# Shaping a minibinder for a MerR-type domain

Our target was an HTH merR-type domain-containing protein: MEYTIAEVADQTGLTAHTLRYYERAGLLDPPERDWNGHRRYSERDISMLRLLTRLRATGMTIAEMRRYAELCRVGPATFDERRELLEDHRRQVQQKIAELQTDLALIEYKISVYTGADDVPAAMSGLPAPDLARP

We started from this 66-residue minibinder: SERREFEEIFMGLFDIASKYDIDNEEIFDRVYDVMVNDDASPEEKRKVVEELLEEIRSSIEEQEAQ

Predicted structure:
């Protein structure tokens, strides 16, 4: 199945400008062109774009994504390098999740204080009593 | 990083340009060229951001005047 740039944008949530940038940046192989010169994308292109969208959303830079795409183009010989790159990214994402969970615990504690609740989050157990006159 | 910050700015501007159907090939080709140039200075990046912003602003004003 082949897709137009508009169909790809709809399926991936990317804009046509971002798709053209990704092509220029080397994140995708140049798509084939139809007889009118319009870009035609494959299912493989869409799968790559969906992955890249998730990697970008979780903080991978364009340079890191370009390196990943370059490794993919070389073929199976780079499987270990690709795995290592994604493992490093996973660690970064796990760190962000842990930080957000700590932030959420503070927010939940503040909410309980303003609600007058008896259930102080365990992460805040042992902290000084909050000063309700402060924000 | 500074490079990541510029990339996020550009992606945001691409969203706005897409929303208003703004597609000036000359300006966007320059933007893409600067974005992919690992050696582009922060000044070069700021210059194309300003250029793209002006294109977006003037295009929106033209559309709203219609």

The site had two neighbouring patches. One ran along the target helix carrying His17, Arg20, Tyr21 and Arg24, and the other stretched from target Arg56 through a loop to Arg66. The binder met them mainly with its first two helices.

Every structure and every effect on binding was a computational call, with nothing measured. Each variant was made from, and compared with, the best design so far, which I'll call the reference.

## 1. Glu7 to Asp

Binder Glu7 lay against target Ile62 and hydrogen-bonded to its backbone. After the change to Asp, predicted affinity was about the same, and the reference stayed. The shorter side chain kept the packing without the hydrogen bond, suggesting that this bond mattered little.

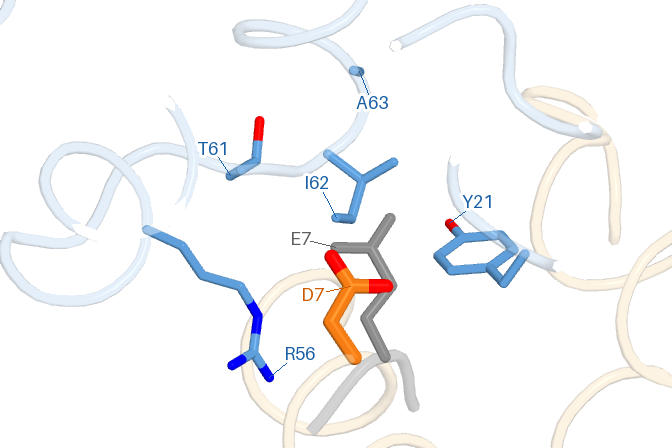
Glu7 to Asp near target Thr61 and Ile62, with the old side chain gray, the new one orange and target residues blue. Dashes in these pictures mark polar contacts in a single prediction; only those that persist from model to model count as bonds in the text.

## 2. Arg4 to Met, Glu7 to Leu, Phe28 to Ala

Binder Arg4, Glu7 and Phe28 touched target Gly59, Ile62 and His17, respectively. If I had to sum up the prediction for replacing them, it'd be "far worse". No reliable binding pose emerged. Losing polar groups or the aromatic ring could each have contributed.

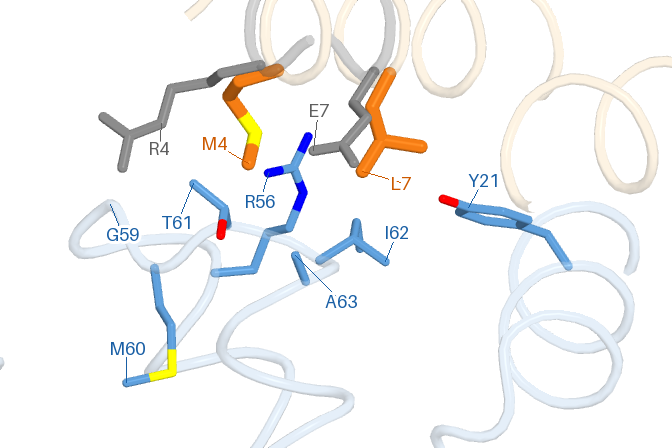
Arg4 to Met and Glu7 to Leu, overlaid on the earlier pose near target Gly59 and Ile62.

## 3. Glu7 to Arg, Ser18 to Asn, Val36 to Glu

Binder Glu7 met target Ile62, Ser18 met target Thr15, and Val36 nestled against target Tyr21, Arg24 and Ala25. Within the binder, these changes greatly decreased predicted affinity. The binder's placement became uncertain. Reversing one charge and putting another into a packed spot were both plausible causes.

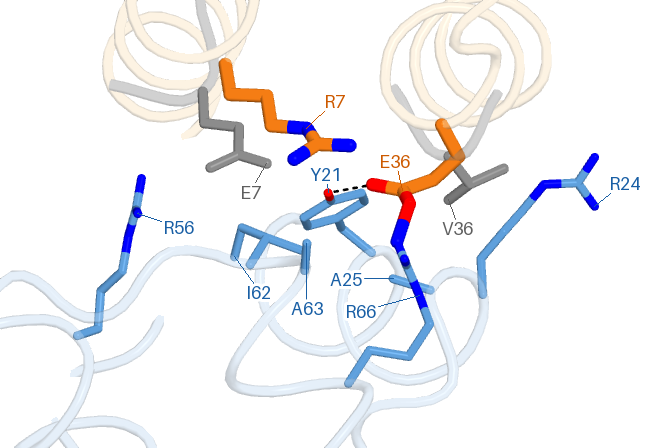
Val36 to Glu and Glu7 to Arg near target Tyr21, Ala25 and Ile62.

## 4. Val36 to Trp

Here only binder Val36 changed, beside target Tyr21, Arg24 and Ala25. Upon its substitution with Trp, the complex was predicted to form far less readily. There was no trustworthy pose to inspect, but I suspect the indole was too large.

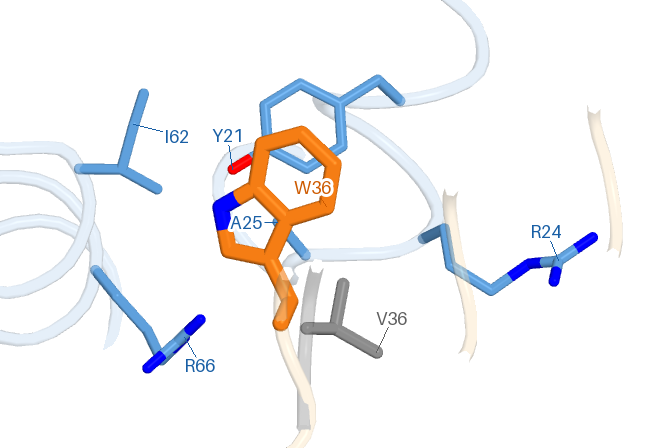
Val36 to Trp, overlaid on the earlier pose near target Tyr21, Arg24 and Ala25.

## 5. Tyr32 to Met

On binder helix 2, Tyr32 hydrogen-bonded to target His17 and rested against Arg20, Tyr21 and Arg24. Seemingly, the Met variant's modelled affinity was higher, and it became the reference. Met32 kept the packing without the hydrogen bonds, and binder Asp29 now packed against target Arg24. A flexible chain may have fitted better than a rigid ring.

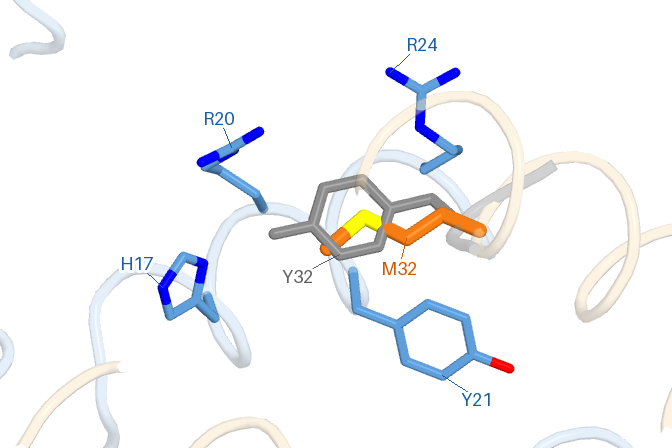
Tyr32 to Met among target His17, Arg20, Tyr21 and Arg24.

## 6. Arg3 to Ile, Ile9 to Ala, Phe14 to Leu

On binder helix 1, Arg3 and Ile9 had no steady target contact, while Phe14 touched target His17, Thr18 and Tyr21. After these substitutions, predicted affinity was higher, and all three were carried forward.

Leu14 still met target His17 and Tyr21, Ile3 grazed target Thr61, and Ala9 stayed out of steady contact. Binder Glu7 gained packing with target Thr61 and Asp15 a hydrogen bond to target Thr15, though Arg4 lost its bond to target Gly59. I can't credit any single substitution.

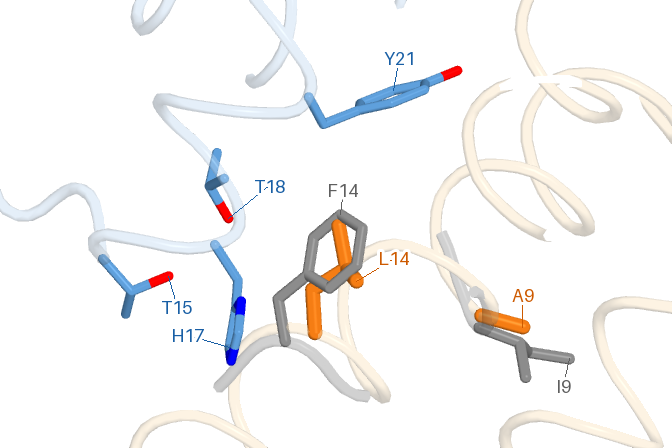
Phe14 to Leu and Ile9 to Ala, with target His17, Thr18 and Tyr21.

## 7. Val36 to Ala

Binder Val36 still sat against target Tyr21, Arg24 and Ala25. My word for the prediction with Ala would be "better", and this became the reference. Ala36 touched target Ala25, and its backbone hydrogen-bonded to target Arg66. Binder Glu25 and Met35 gained backbone bonds to target Arg20 and Tyr21, respectively. Less bulk probably let helix 2 settle closer.

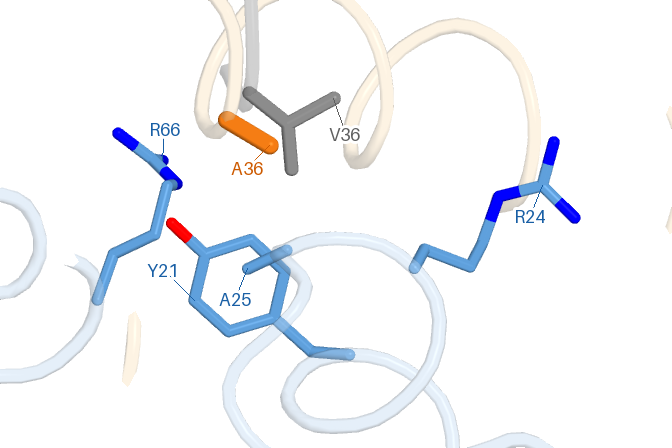
Val36 to Ala near target Tyr21, Ala25 and Arg66.

## 8. Ile3 to Arg, Ala9 to Ile, Met32 to Tyr

Binder Ile3 brushed target Thr61, Ala9 had no steady partner, and Met32 contacted target His17, Arg20, Tyr21 and Arg24. Restoring these starting residues decreased predicted affinity. Tyr32 regained a hydrogen bond to target His17, but bonds elsewhere to target Thr15, Arg20 and Arg56 disappeared. That fitted a preference for Met32, without isolating it.

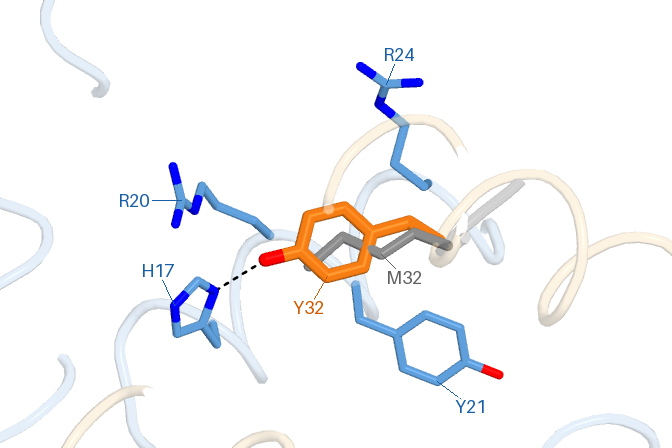
Met32 to Tyr among target His17, Arg20, Tyr21 and Arg24.

## 9. Phe28 to Gln

Binder Phe28, on helix 2, leaned on target His17. Upon the change to Gln, the complex was expected to form less readily. Gln28 hydrogen-bonded to target His17 and Arg20, but binder Asp23 lost its packing and salt bridge with that pair. The new bonds apparently didn't cover the losses.

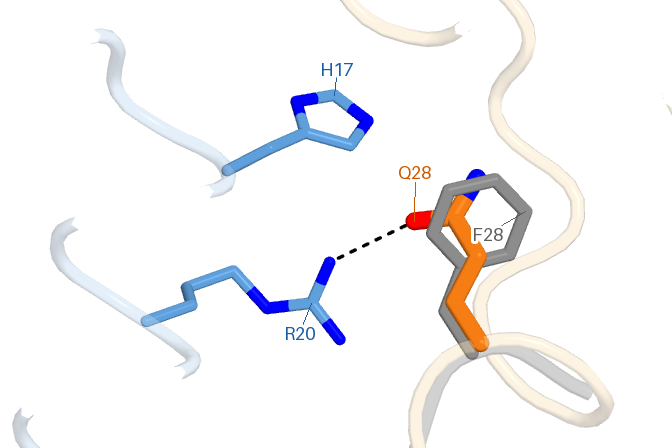
Phe28 to Gln beside target His17 and Arg20.

## 10. Met32 to Trp

Binder Met32 lay among target His17, Arg20, Tyr21 and Arg24. Compared with the reference, the Trp variant's computed affinity was much lower. Trp32 touched the same residues, but binder Glu25 and Asp29 lost bonds to target Arg20, and Asp29 its packing with target Arg24. The bulky ring may have displaced those arginines.

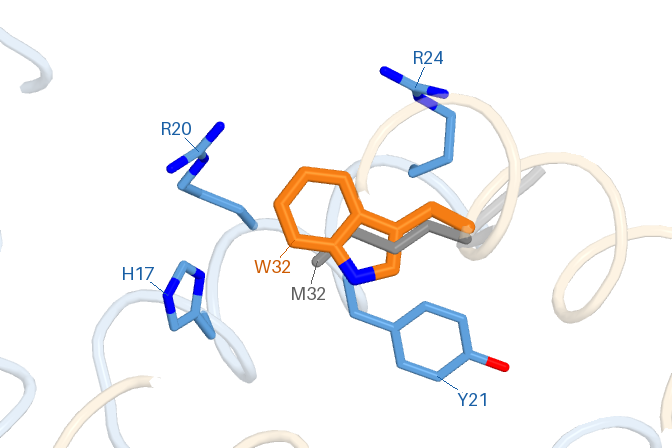
Met32 to Trp among target His17, Arg20, Tyr21 and Arg24.

## 11. Met35 to Phe

Binder Met35 held target Tyr21 through packing and a backbone hydrogen bond. After the change to Phe, predicted affinity was far lower. Both contacts survived, yet others to target Thr15, Thr18 and Arg20 were lost. Perhaps the stiff ring shifted the whole binder.

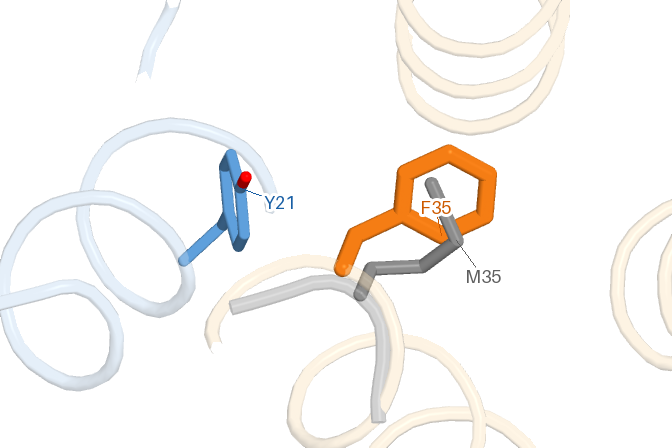
Met35 to Phe beside target Tyr21.

## 12. Phe28 to Tyr

This added a hydroxyl to binder Phe28, the ring against target His17. In a word, the prediction was "worse". Tyr28 kept that contact, but despite gains elsewhere, binder loop residues Ile22 and Asp23 let go of target His17, and Asp23 of target Arg20. As with Gln, a polar group seemed to unsettle the loop.

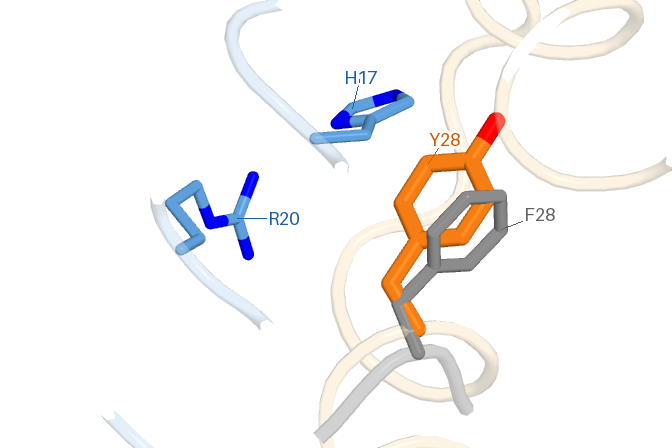
Phe28 to Tyr beside target His17 and Arg20.

## 13. Ile3 to Met, Phe10 to Leu, Phe28 to Pro

Binder Ile3 grazed target Thr61, while Phe10 and Phe28 rested on target Tyr21 and His17, respectively. Together, the changes sharply decreased predicted affinity. No dependable pose remained. Proline might have distorted helix 2, though the other substitutions could also have mattered.

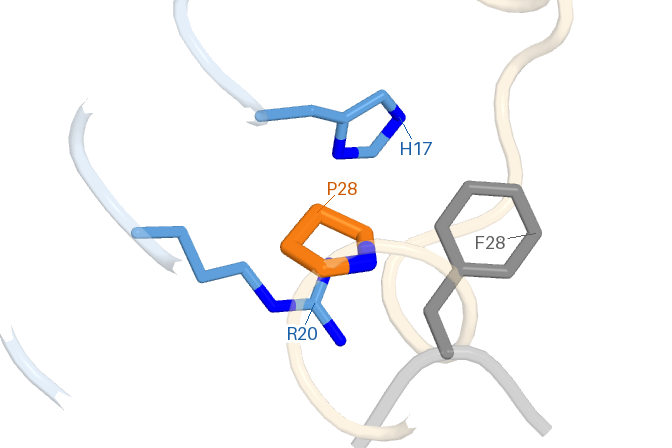
Phe28 to Pro, overlaid on the earlier pose near target His17 and Arg20.

## 14. Met11 to Arg

From binder helix 1, Met11 reached among target Thr18, Tyr21, Tyr22 and Arg56. Upon substitution with Arg, the complex was predicted to form much less readily. The binder couldn't be placed reliably. Burying a positive charge near target Arg56 was a likely problem.

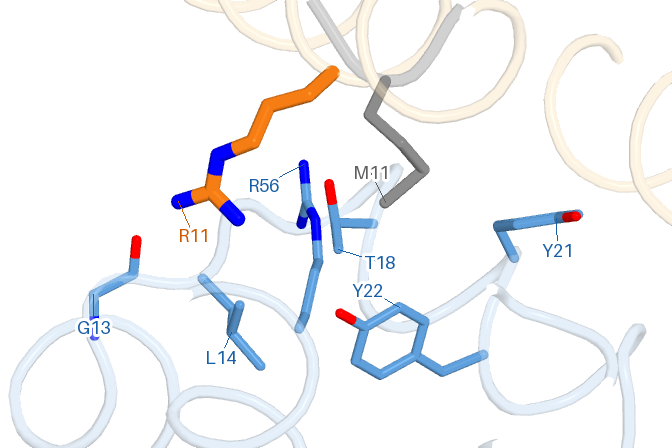
Met11 to Arg, overlaid on the earlier pose among target Thr18, Tyr21, Tyr22 and Arg56.

## 15. Arg4 to Tyr

Binder Arg4 hydrogen-bonded to the backbones of target Arg56 and Gly59 and lay against the latter. The Tyr variant's modelled affinity came out higher, making it the reference. Tyr4 hydrogen-bonded to target Arg56 and covered Arg56, Gly59 and Met60. Binder Glu7 gained a salt bridge to target Arg56, although Met11 lost some packing. The flat ring probably suited this loop's surface.

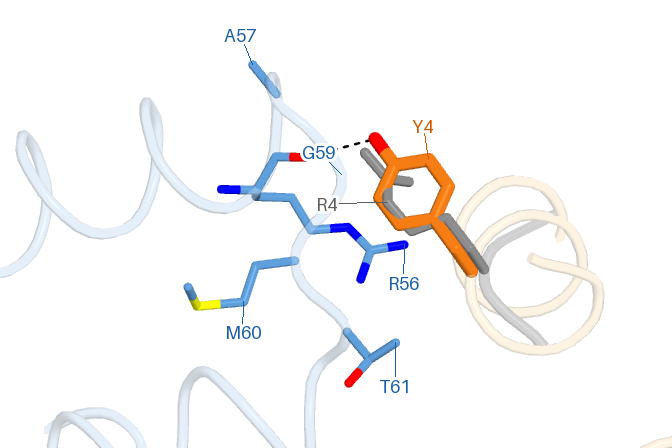
Arg4 to Tyr near target Arg56, Gly59 and Met60.

## 16. Glu8 to Thr, Met11 to Ile, Ser58 to Glu

Binder Glu8 formed a salt bridge with target Arg56, Met11 touched target Tyr21, Arg56 and Ile62, and Ser58, on binder helix 3, had no steady contact. After these substitutions, predicted affinity was higher, and all three were kept.

Thr8 hydrogen-bonded to target Arg56, Ile11 only skimmed the target, and Glu58 still had no steady partner. These contacts didn't explain the gain.

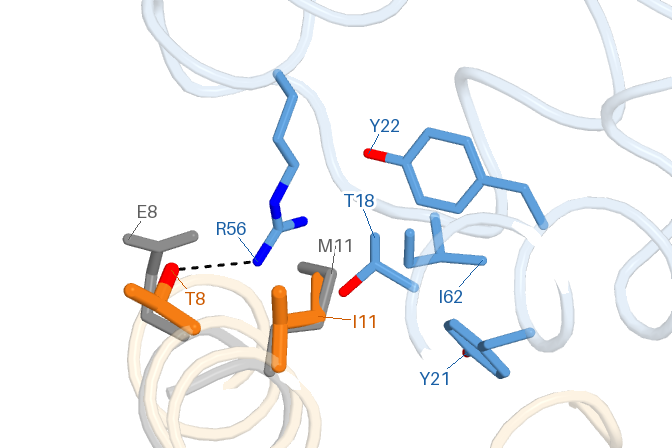
Met11 to Ile and Glu8 to Thr near target Thr18, Arg56 and Ile62.

## 17. Ser1 to His, Ile11 to Ala, Asp15 to Ala

Binder Ser1 brushed target Thr61, Ile11 skimmed target Thr18, Arg56 and Ile62, and Asp15 hydrogen-bonded to target Thr15 and Thr18. I'd sum up this prediction as "much worse". No convincing pose appeared. Losing Asp15's bonds or Ile11's nonpolar bulk may have been responsible, but neither was tested alone.

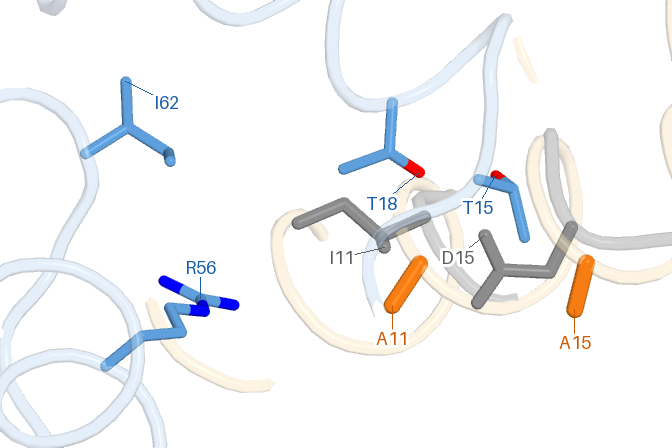
Asp15 to Ala and Ile11 to Ala, overlaid on the earlier pose near target Thr15, Thr18 and Arg56.

## What this target wanted

The best design was variant 16, with a confidently modelled interface and far better predicted binding than the start: SEIYEFETAFIGLLDIASKYDIDNEEIFDRVMDVMANDDASPEEKRKVVEELLEEIRESIEEQEAQ

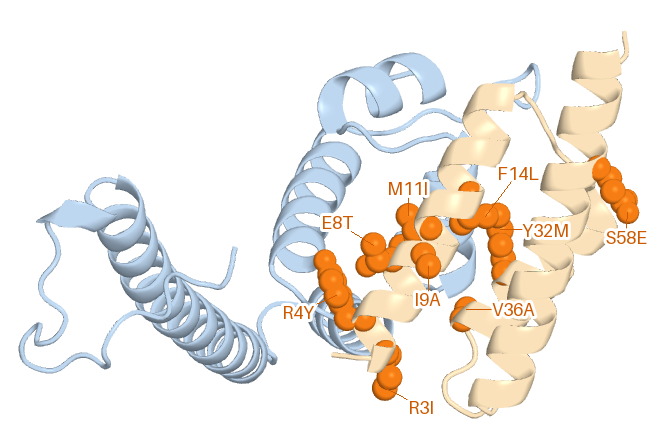
The final complex, with the target pale blue, the binder pale orange and side chains that differ from the start as orange spheres.

Around target His17 and Tyr21, the predictions favored a nonpolar binder face made of Phe10, Leu14, Phe28, Met32 and Met35. Single substitutions supported flexible methionines at 32 and 35, a nonpolar ring at 28 and a small alanine at nearby 36. Against the target's Arg56 to Met60 stretch, they favored tyrosine at binder position 4.

Polar contacts surrounded that face, though most were never tested individually. Binder Asp23, Asp29 and Asp33 paired with target Arg20 and Arg24, Glu7 with target Arg56, and Asp38 with target Arg66, while Asp15 hydrogen-bonded to target Thr15 and Thr18.

The predictions argued against aromatic bulk at binder positions 32, 35 and 36, polar groups at 28 and a positive charge at 11. If you take one thing away, make it this: at 28 and 32, they favored a good nonpolar fit over an extra side-chain hydrogen bond.